# Swapping side chains on a nanobody against FliS

The target is the flagellar secretion chaperone FliS, from Gammaproteobacteria.

Target sequence: MGFGYGAGAYQQVRSHGGVESADPHGLITLLMDGALERLVKARAHMLRGEVAAKGETISRCIEIIGGLRDSLDPKVDTAMVERLDSLYEYMSRRLLQANLRDDADILDEVSGLLQQLRDSWVQIAPVARAVGA

Starting nanobody, numbered sequentially along the chain: QVQLQESGGGLVQAGGSLRLSCAAAGRTFSKSPMGWFRQAPGKEREFVGTMLSSADFTYYADSVKGRFIISRDNAKNTVYLQMNSLKPEDTAVYYCAAGRNIFALFGTPDYWGQGTQVTVSS

Here is the predicted structure of the unmutated complex.
């Protein structure tokens, strides 16, 4: 039973206290979910005119995306990692624009991209876990 | 399963333009990440570009940035590659490809078309 293609795209992600995670796939999933959650919150703040909370929440999302970028492991597949990095860079750049322009459509764009990436990541989860359930 | 069929290849002079089409069949076309690859004579197959179905995100190889444009028509289950300012170095068999997920597409795609020949004369 093996991992789907791309499962090794990220370095081992450290858990609390810097110890290597026993579930590195799950930690990446949590980062993606955290970014998605903040996109939902940022959209709500934007629509309610809560400028400071919007900016803070968008900044947090950009930081999580930066963490995902920093976690990429080019040794596994350099070309794949470069393409993933370009996608993350695009998301960060669009989020800065969404904040500047108060443009909820850009938040929806980035949310869709990240959701697609998250769904892809979950699809390549260890098959042993799926079978064991 | 996704079945892919490229068309629109041919002979074109340097500086010219050509538009490739990739017709897809399968139950989940609108959700499958799609891209274009090419293989020049005596070279390994290389990535050309991709377009993700849920957004306007496109990503291109450096050698084609600014010259090639990928687009998608979900109603027709078709992905296009508009190639402008063609150079003799663009001569290759062009393949449409799809992945079961984004990681497959960015790495080694699961589904491939037959390819269509593009020849750019100097």
């Amino acid at each position: 039973m093996g991992f789907g293609y791309g499962a090794g795209a990220y370095q081992q992600v450290r858990s609390h206290g810097g110890v290597e995670s026993a579930d590195p796939h799950g930690l990446i999933t949590l980062l993606m979910d955290g970014a998605l959650e903040r996109l939902v919150k940022a959209r709500a703040h934007m629509l309610r005119g809560e400028v400071a909370a919007k900016g803070e929440t968008i900044s947090r999302c950009i930081e999580i995306i930066g963490g995902l970028r920093d976690s990429l492991d080019p040794k596994v597949d350099t070309a794949m990692v470069e393409r993933l990095d370009s996608l993350y860079e695009y998301m960060s750049r669009r989020l800065l624009q969404a904040n500047l322009r108060d443009d909820a459509d850009i938040l929806d764009e980035v949310s869709g991209l990240l959701q697609q990436l998250r769904d892809s990541w979950v699809q390549i989860a260890p098959v042993a876990r799926a079978v064991g359930a | 399963q996704v079945q892919l069929q490229e068309s629109g290849g041919g002979l074109v002079q340097a500086g010219g333009s050509l538009r490739l089409s990739c017709a897809a069949a399968g139950r989940t076309f609108s959700k499958s990440p799609m891209g274009w690859f090419r293989q020049a004579p005596g070279k390994e197959r290389e990535f050309v570009g991709t377009m993700l179905s849920s957004a306007d995100f496109t990503y291109y190889a450096d050698s084609v940035k600014g010259r090639f444009i990928i687009s998608r028509d979900n109603a027709k289950n078709t992905v296009y590659l508009q190639m402008n300012s063609l150079k003799p170095e663009d001569t290759a068999v062009y393949y449409c490809a799809a992945g079961r997920n984004i990681f497959a597409l960015f790495g080694t795609p699961d589904y491939w078309g037959q390819g269509t020949q593009v020849t750019v004369s100097s």

All structures and binding effects here are computed estimates that experiments would have to confirm.

## Y59H

Basically, Y59H leaves predicted binding about where it was. The nanobody's Y59, in CDR2, rests against R83 and S86 on a target helix. Histidine keeps both contacts and adds a hydrogen bond to S86. That bond brings no clear gain, perhaps because it only replaces bonds to water. The starting design remains the incumbent, the best so far.

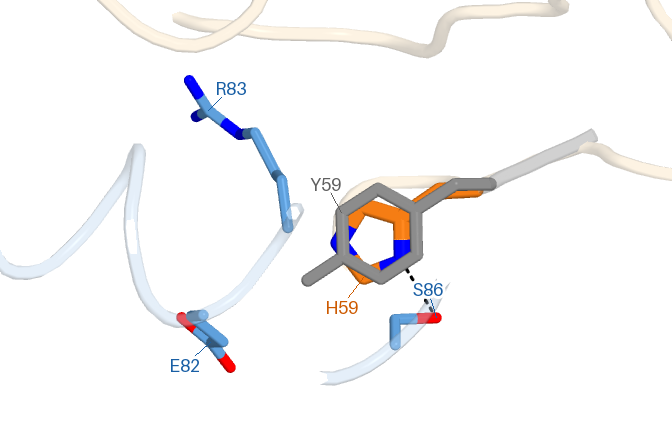
Y59H beside target residues E82, R83 and S86, with the old side chain in gray, the new one in orange and the target's residues in blue. Here and below, any dashes link polar atoms that lie close in one sampled model; a bond that most other predictions lack is treated as absent in the text.

## F103M

F103M probably makes a worse binder, going by the prediction. In CDR3, F103 sits in a largely hydrophobic pocket formed by the target's G6, A9, Y10, M80, L84, L117, S120, W121 and I124. With methionine, the nanobody has no reliable placement on the target. Methionine is also greasy, but it is slimmer and more flexible, which suggests that the pocket needs the ring's shape too.

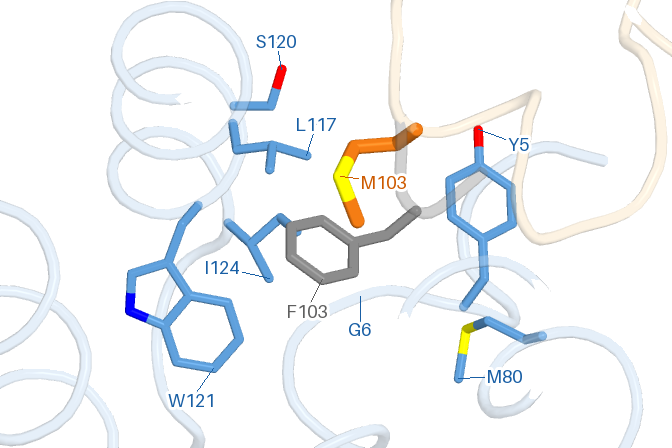
F103M among target residues Y5, G6, M80, L117, S120, W121 and I124.

## F57P/F103K

For binding to the target, F57P/F103K is predicted to be harmful. The nanobody's F57, in CDR2, normally covers the target's S86, L87, Y90 and L113. Proline removes that ring and constrains the backbone, while lysine brings a charge to the pocket that held F103. Either could explain why the complex becomes uncertain.

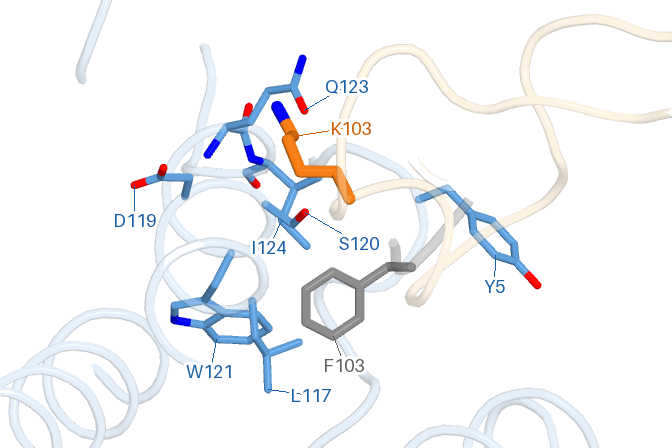
F103K laid onto the incumbent's pose, with target residues including L117, S120, W121 and I124.

## N101E

The N101E variant is expected to bind worse. N101, in CDR3, leans on the target's S120 and hydrogen-bonds to Q123, and no dependable binding mode emerges with glutamate in its place. Glutamate is longer, negatively charged and unable to donate a hydrogen bond, so it may suit this polar spot less well than a small amide.

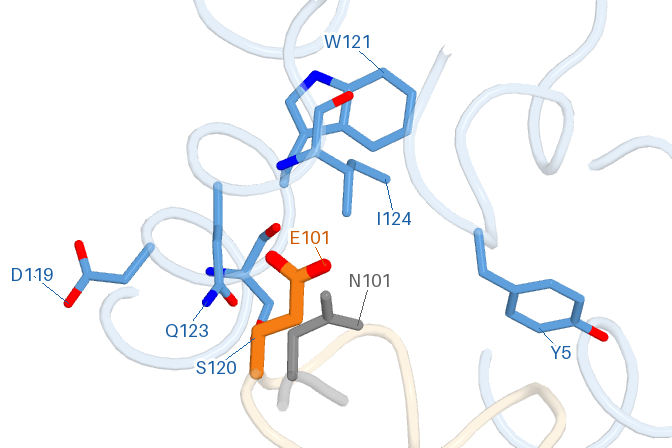
N101E laid onto the incumbent's pose, near target residues including D119, S120 and Q123.

## F57L/F106L

Engineered into the incumbent, F57L/F106L loosens predicted binding. F106, in CDR3, lies against the target's M80, R83 and L84, and its backbone hydrogen-bonds to R83. Leucine keeps both nanobody positions hydrophobic but offers less surface than phenylalanine, and the variant's position on FliS is unresolved. At least one of these rings seems to matter, though the pair cannot show which.

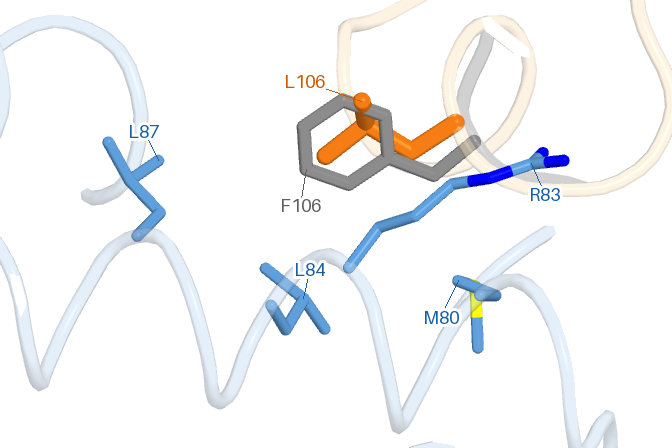
F106L next to target residues M80, R83, L84 and L87.

## N101Y

Basically, N101Y pushes computed binding downward. Tyrosine can hydrogen-bond, but its hydroxyl sits at the far end of a bulky ring, poorly placed to copy asparagine's bond to the target's Q123. Again there is no trustworthy complex. Glutamate and tyrosine both outreach asparagine, so a short polar side chain may be what fits beside the target's S120.

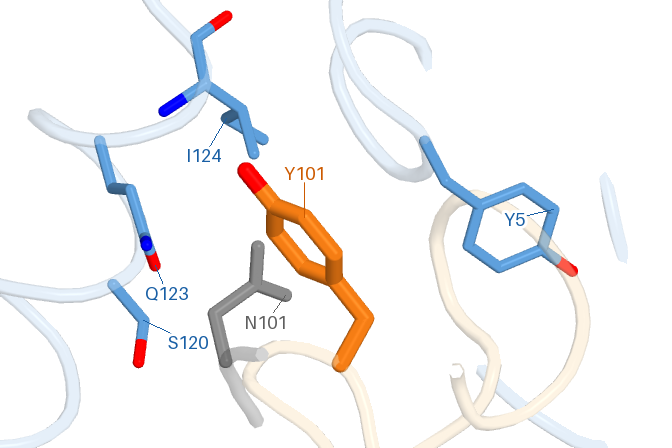
N101Y laid onto the incumbent's pose, with target residues Y5, S120, Q123 and I124.

## F103S

The prediction marks F103S as a likely weaker binder. Serine is tiny and polar, and it cannot span the space between the target's M80, L117 and W121 as phenylalanine does. The variant finds no convincing fit, plausibly because the pocket would be left mostly empty.

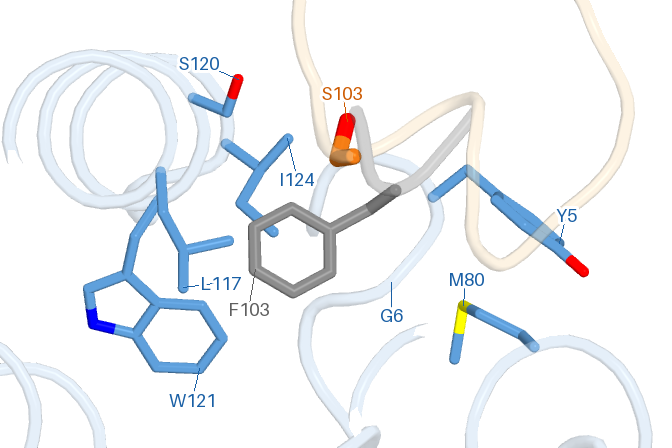
F103S laid onto the incumbent's pose, amid target residues including M80, L117, W121 and I124.

## F103R

F103R hurts modelled binding to the target. Arginine has size and a flat end group, but its positive charge is costly to bury, and none of the target residues that touch F103 is acidic. The binding mode is again unclear. Bulk alone does not appear to replace a nonpolar ring.

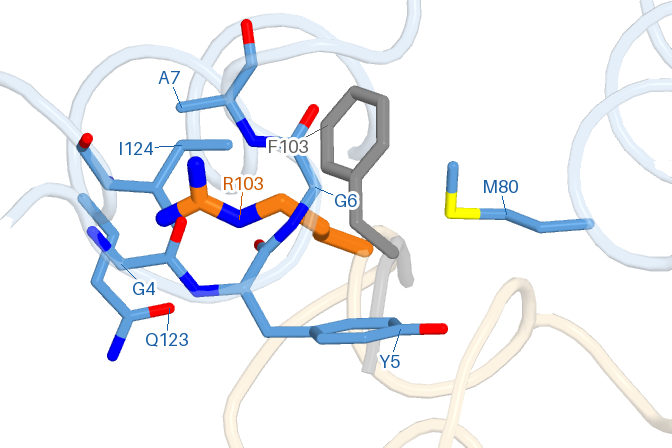
F103R laid onto the incumbent's pose, with target residues including Y5, G6, M80 and I124.

## S54I/R100Q

For the S54I/R100Q variant, the interface is predicted to be weaker. S54, in CDR2, hydrogen-bonds to the target's Q116, while R100, in CDR3, only grazes the target's Q123. Isoleucine has no hydroxyl to offer, and glutamine removes a positive charge. Losing the serine's bond is a reasonable suspect, but with two swaps and no firm structure it stays a guess.

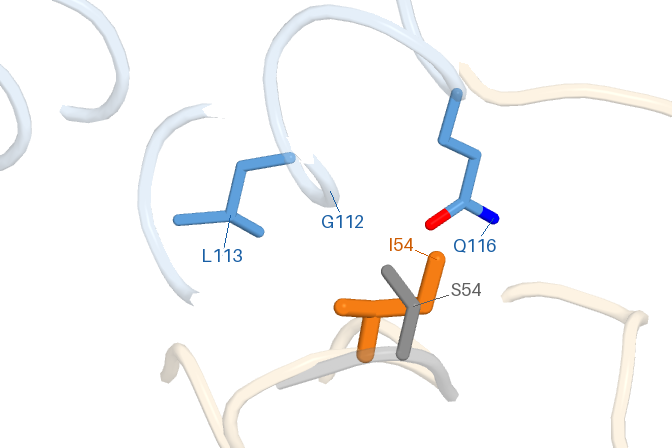
S54I beside target residues G112, L113 and Q116.

## S54R/F106P

Built into the incumbent, S54R/F106P weakens expected binding. Arginine puts a long, charged side chain where a small serine met the target's Q116. Proline removes the ring that covered the target's M80 and L84, and it may bend the backbone away from the target's R83. The nanobody has no reliable placement, and either swap could be responsible.

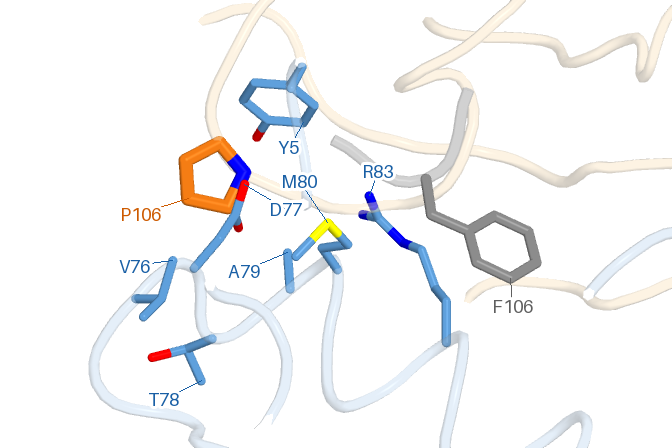
F106P laid onto the incumbent's pose, near target residues including D77, A79, M80 and R83.

## M34I

Basically, M34I has little effect on predicted binding. Neither methionine nor isoleucine at this CDR1 position makes lasting contact with the target, and one hydrophobic side chain simply replaces another. The nanobody's F103 loses its touch on the target's G6, at no evident cost. The starting design is still the incumbent.

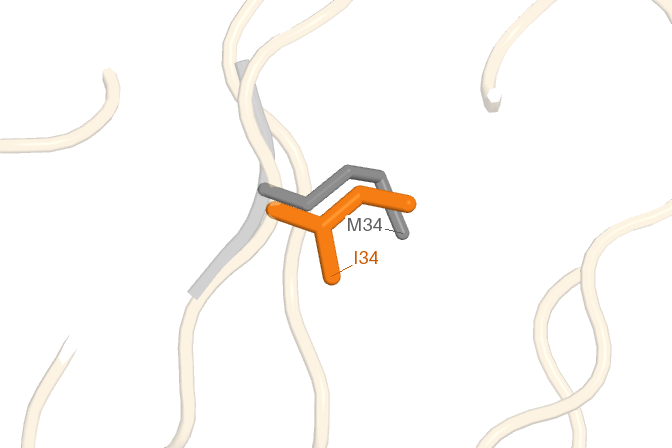
M34I, with no target residue close enough to be drawn.

## Y59L

Y59L probably makes a better binder, by the computed estimate. Tyrosine touched the target's R83 and S86, whereas leucine touches only R83, where it could suit the arginine's nonpolar stem. Histidine's bond to S86 gained nothing clear earlier, so that target serine seems a dispensable partner for this position. The contacts alone do not explain why leucine comes out ahead. Y59L is carried forward as the new incumbent.

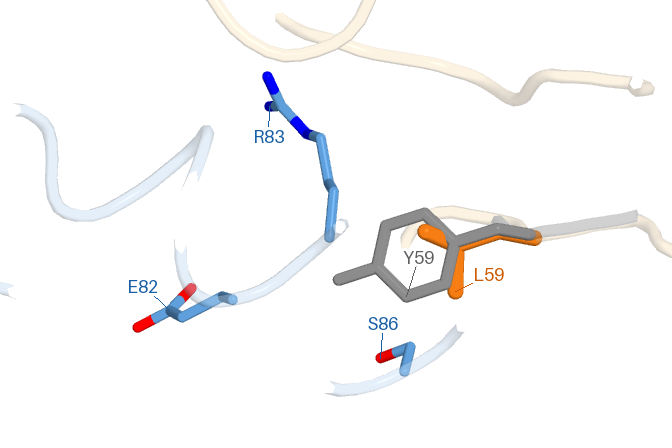
Y59L beside target residues E82, R83 and S86.

## S53N/F57L

For binding to the target, S53N/F57L is predicted to be very harmful. In the incumbent, S53 of CDR2 hydrogen-bonds to the target's Q116. Asparagine changes the reach of that polar group, and leucine shrinks the nanobody's cover over the target's L87, Y90 and L113. No credible complex results. F57L appears in an earlier weakened pair too, which casts suspicion on it without isolating it.

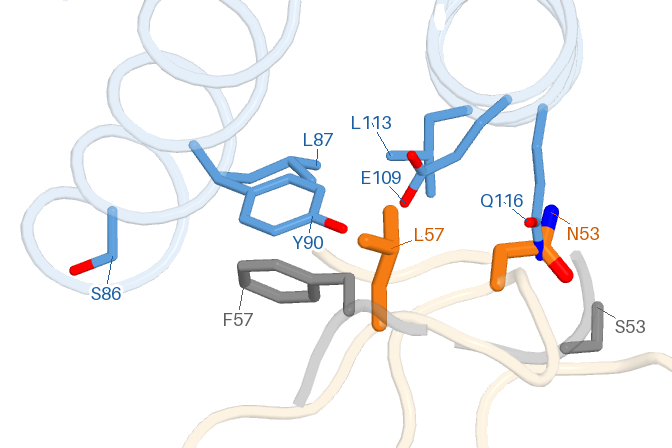
S53N/F57L laid onto the incumbent's pose, with target residues including L87, Y90, L113 and Q116.

## R100K/A104T

The R100K/A104T variant is expected to bind far better. Lysine keeps the positive charge at position 100 and, like arginine, just brushes the target's Q123. A104, also in CDR3, had no stable target contact, but the larger threonine reaches Y5 in the target's N-terminal loop. Meanwhile, the nanobody's I102 loses some packing against the target's S120.

The added contact with Y5 is an appealing explanation, but neither swap is tested alone, so the credit belongs to the pair. Both join Y59L in the incumbent.

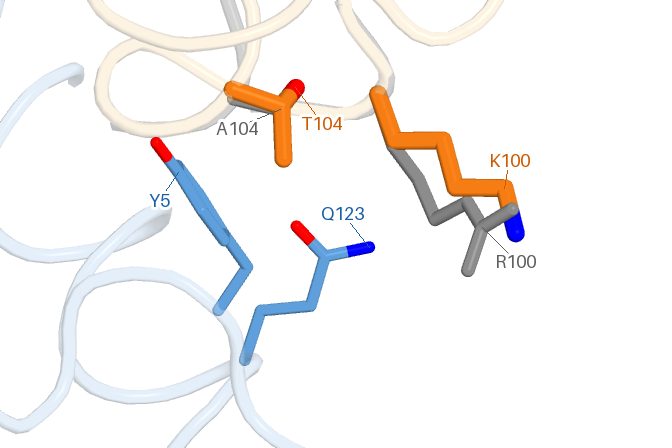
R100K/A104T with target residues Y5 and Q123.

## N101Y/I102L

Engineered into the incumbent, N101Y/I102L sharply loosens predicted binding. I102, in CDR3, nestles against the target's Q116 and L117, and its backbone hydrogen-bonds to S120. Leucine moves the side chain's branch point, while tyrosine replaces the amide that bonded to the target's Q123. The arrangement of the complex becomes doubtful. N101Y was already unfavorable alone, so this says little about I102L.

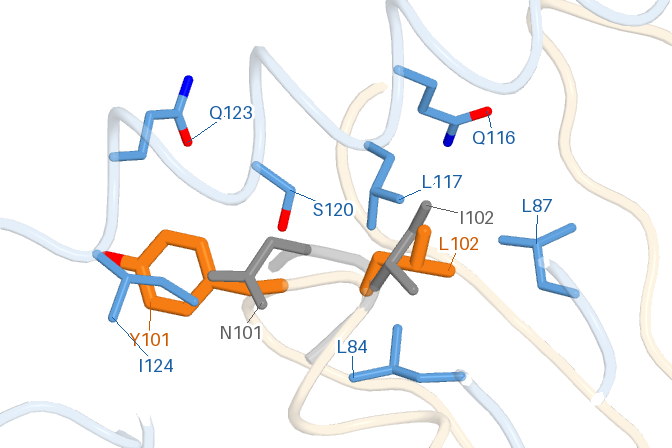
N101Y/I102L among target residues including Q116, L117, S120 and Q123.

## P33N

Basically, P33N pushes modelled binding a long way down. P33, in CDR1, only skims the target's Q116, and asparagine turns that into a hydrogen bond. The nanobody's N101 also gains a bond to the backbone of the target's S120, while F103 loses contact with the target's G6.

These contacts do not account for the drop, since M34I lost the same G6 contact harmlessly. Proline's rigidity may help hold the loop in shape, and that could be worth more than the added bonds.

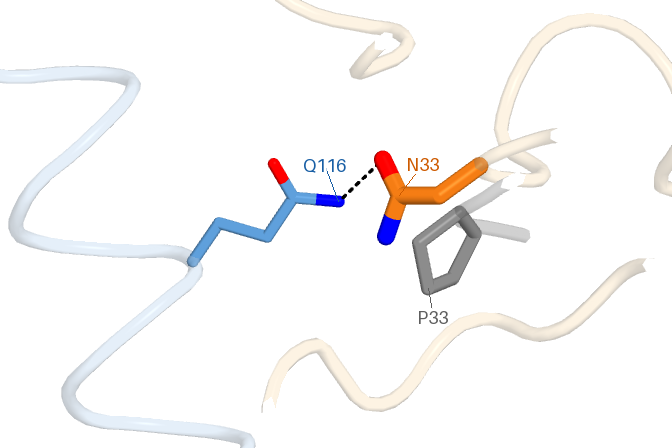
P33N beside target residue Q116.

## S53I/F103D

The prediction makes S53I/F103D a much worse binder. S53 has only a marginal contact with the target's Q116 in the current incumbent, and isoleucine makes no persistent one. Aspartate at 103 gives up the hydrophobic pocket and lies against the target's F3 and Y5 instead.

The whole nanobody shifts. Its N101 loses the target's S120 and Q123, and its I102 loses the backbone bond to S120, although its L105 gains a backbone bond to the target's R83. A charged side chain avoiding the pocket would fit the other results at 103, but S53I may contribute.

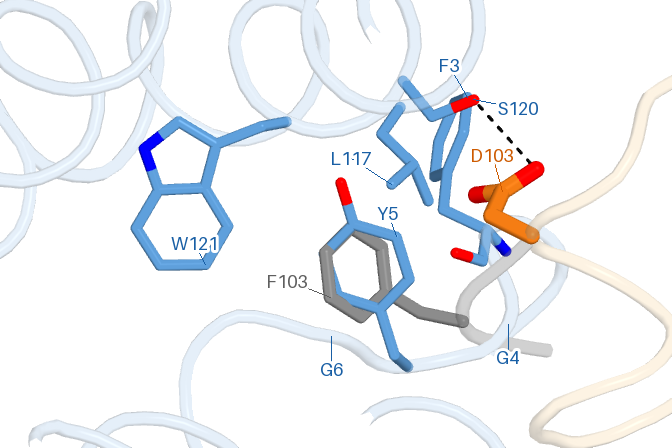
F103D with target residues including F3, Y5, L117 and W121.

## S32Y

For binding to the target, S32Y is predicted to be beneficial. Neither serine nor tyrosine at this CDR1 position keeps up a contact with FliS, so the interface offers no direct explanation. The larger ring might steady the nanobody's own loops, but that is speculation. S32Y is carried forward.

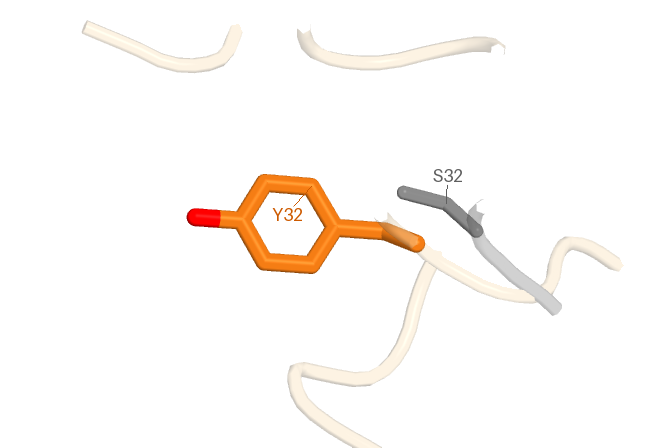
S32Y, with no target residue near enough to be drawn.

## The best design

The best design carries S32Y/Y59L/R100K/A104T. It is predicted to bind far better than the starting nanobody, with a confidently modelled interface.

Its sequence: QVQLQESGGGLVQAGGSLRLSCAAAGRTFSKYPMGWFRQAPGKEREFVGTMLSSADFTLYADSVKGRFIISRDNAKNTVYLQMNSLKPEDTAVYYCAAGKNIFTLFGTPDYWGQGTQVTVSS

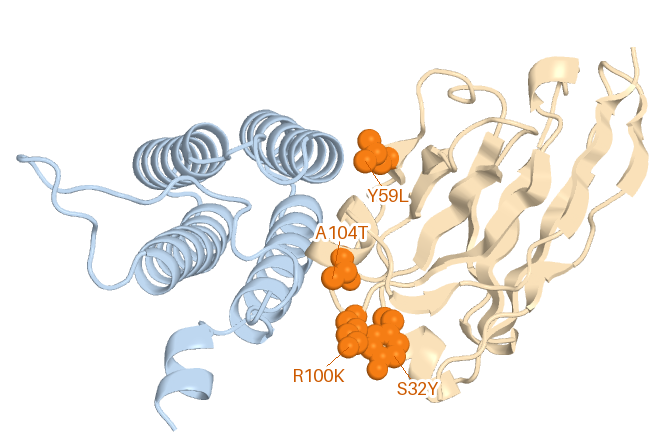
The whole final complex, with the target in pale blue, the nanobody in pale orange and the side chains that differ from the start as orange spheres.

## What FliS wants from a binder

The predictions most clearly favor phenylalanine at nanobody position 103, in the target pocket lined by Y10, M80, L84, L117, W121 and I124. Flexible, small and charged replacements all fare worse. Beside it, they favor the short amide of N101 against the target's S120 and Q123, with I102 bonding to S120 through its backbone.

More hydrophobic cover comes from the nanobody's F106, over the target's M80, R83, L84 and L87, and from F57, L52 and A55 around the target's L113. The nanobody's S54 supplies a small polar partner for the target's Q116. The predictions favor keeping F57, F106 and S54, though these are only ever swapped in pairs with other edits.

The computed gains come from around this core: leucine at 59, which joins framework residue F47 against the target's R83, the K100/T104 pair, with threonine touching the target's Y5, and tyrosine at 32. The nanobody's D56 sits near the target's like-charged E109, a possible weakness that remains untested.

The predictions argue against putting charge in the main pocket, lengthening the side chain at 101 or giving up P33. They favor preserving hydrophobic fit over adding hydrogen bonds, which bring no net benefit at either 33 or 59.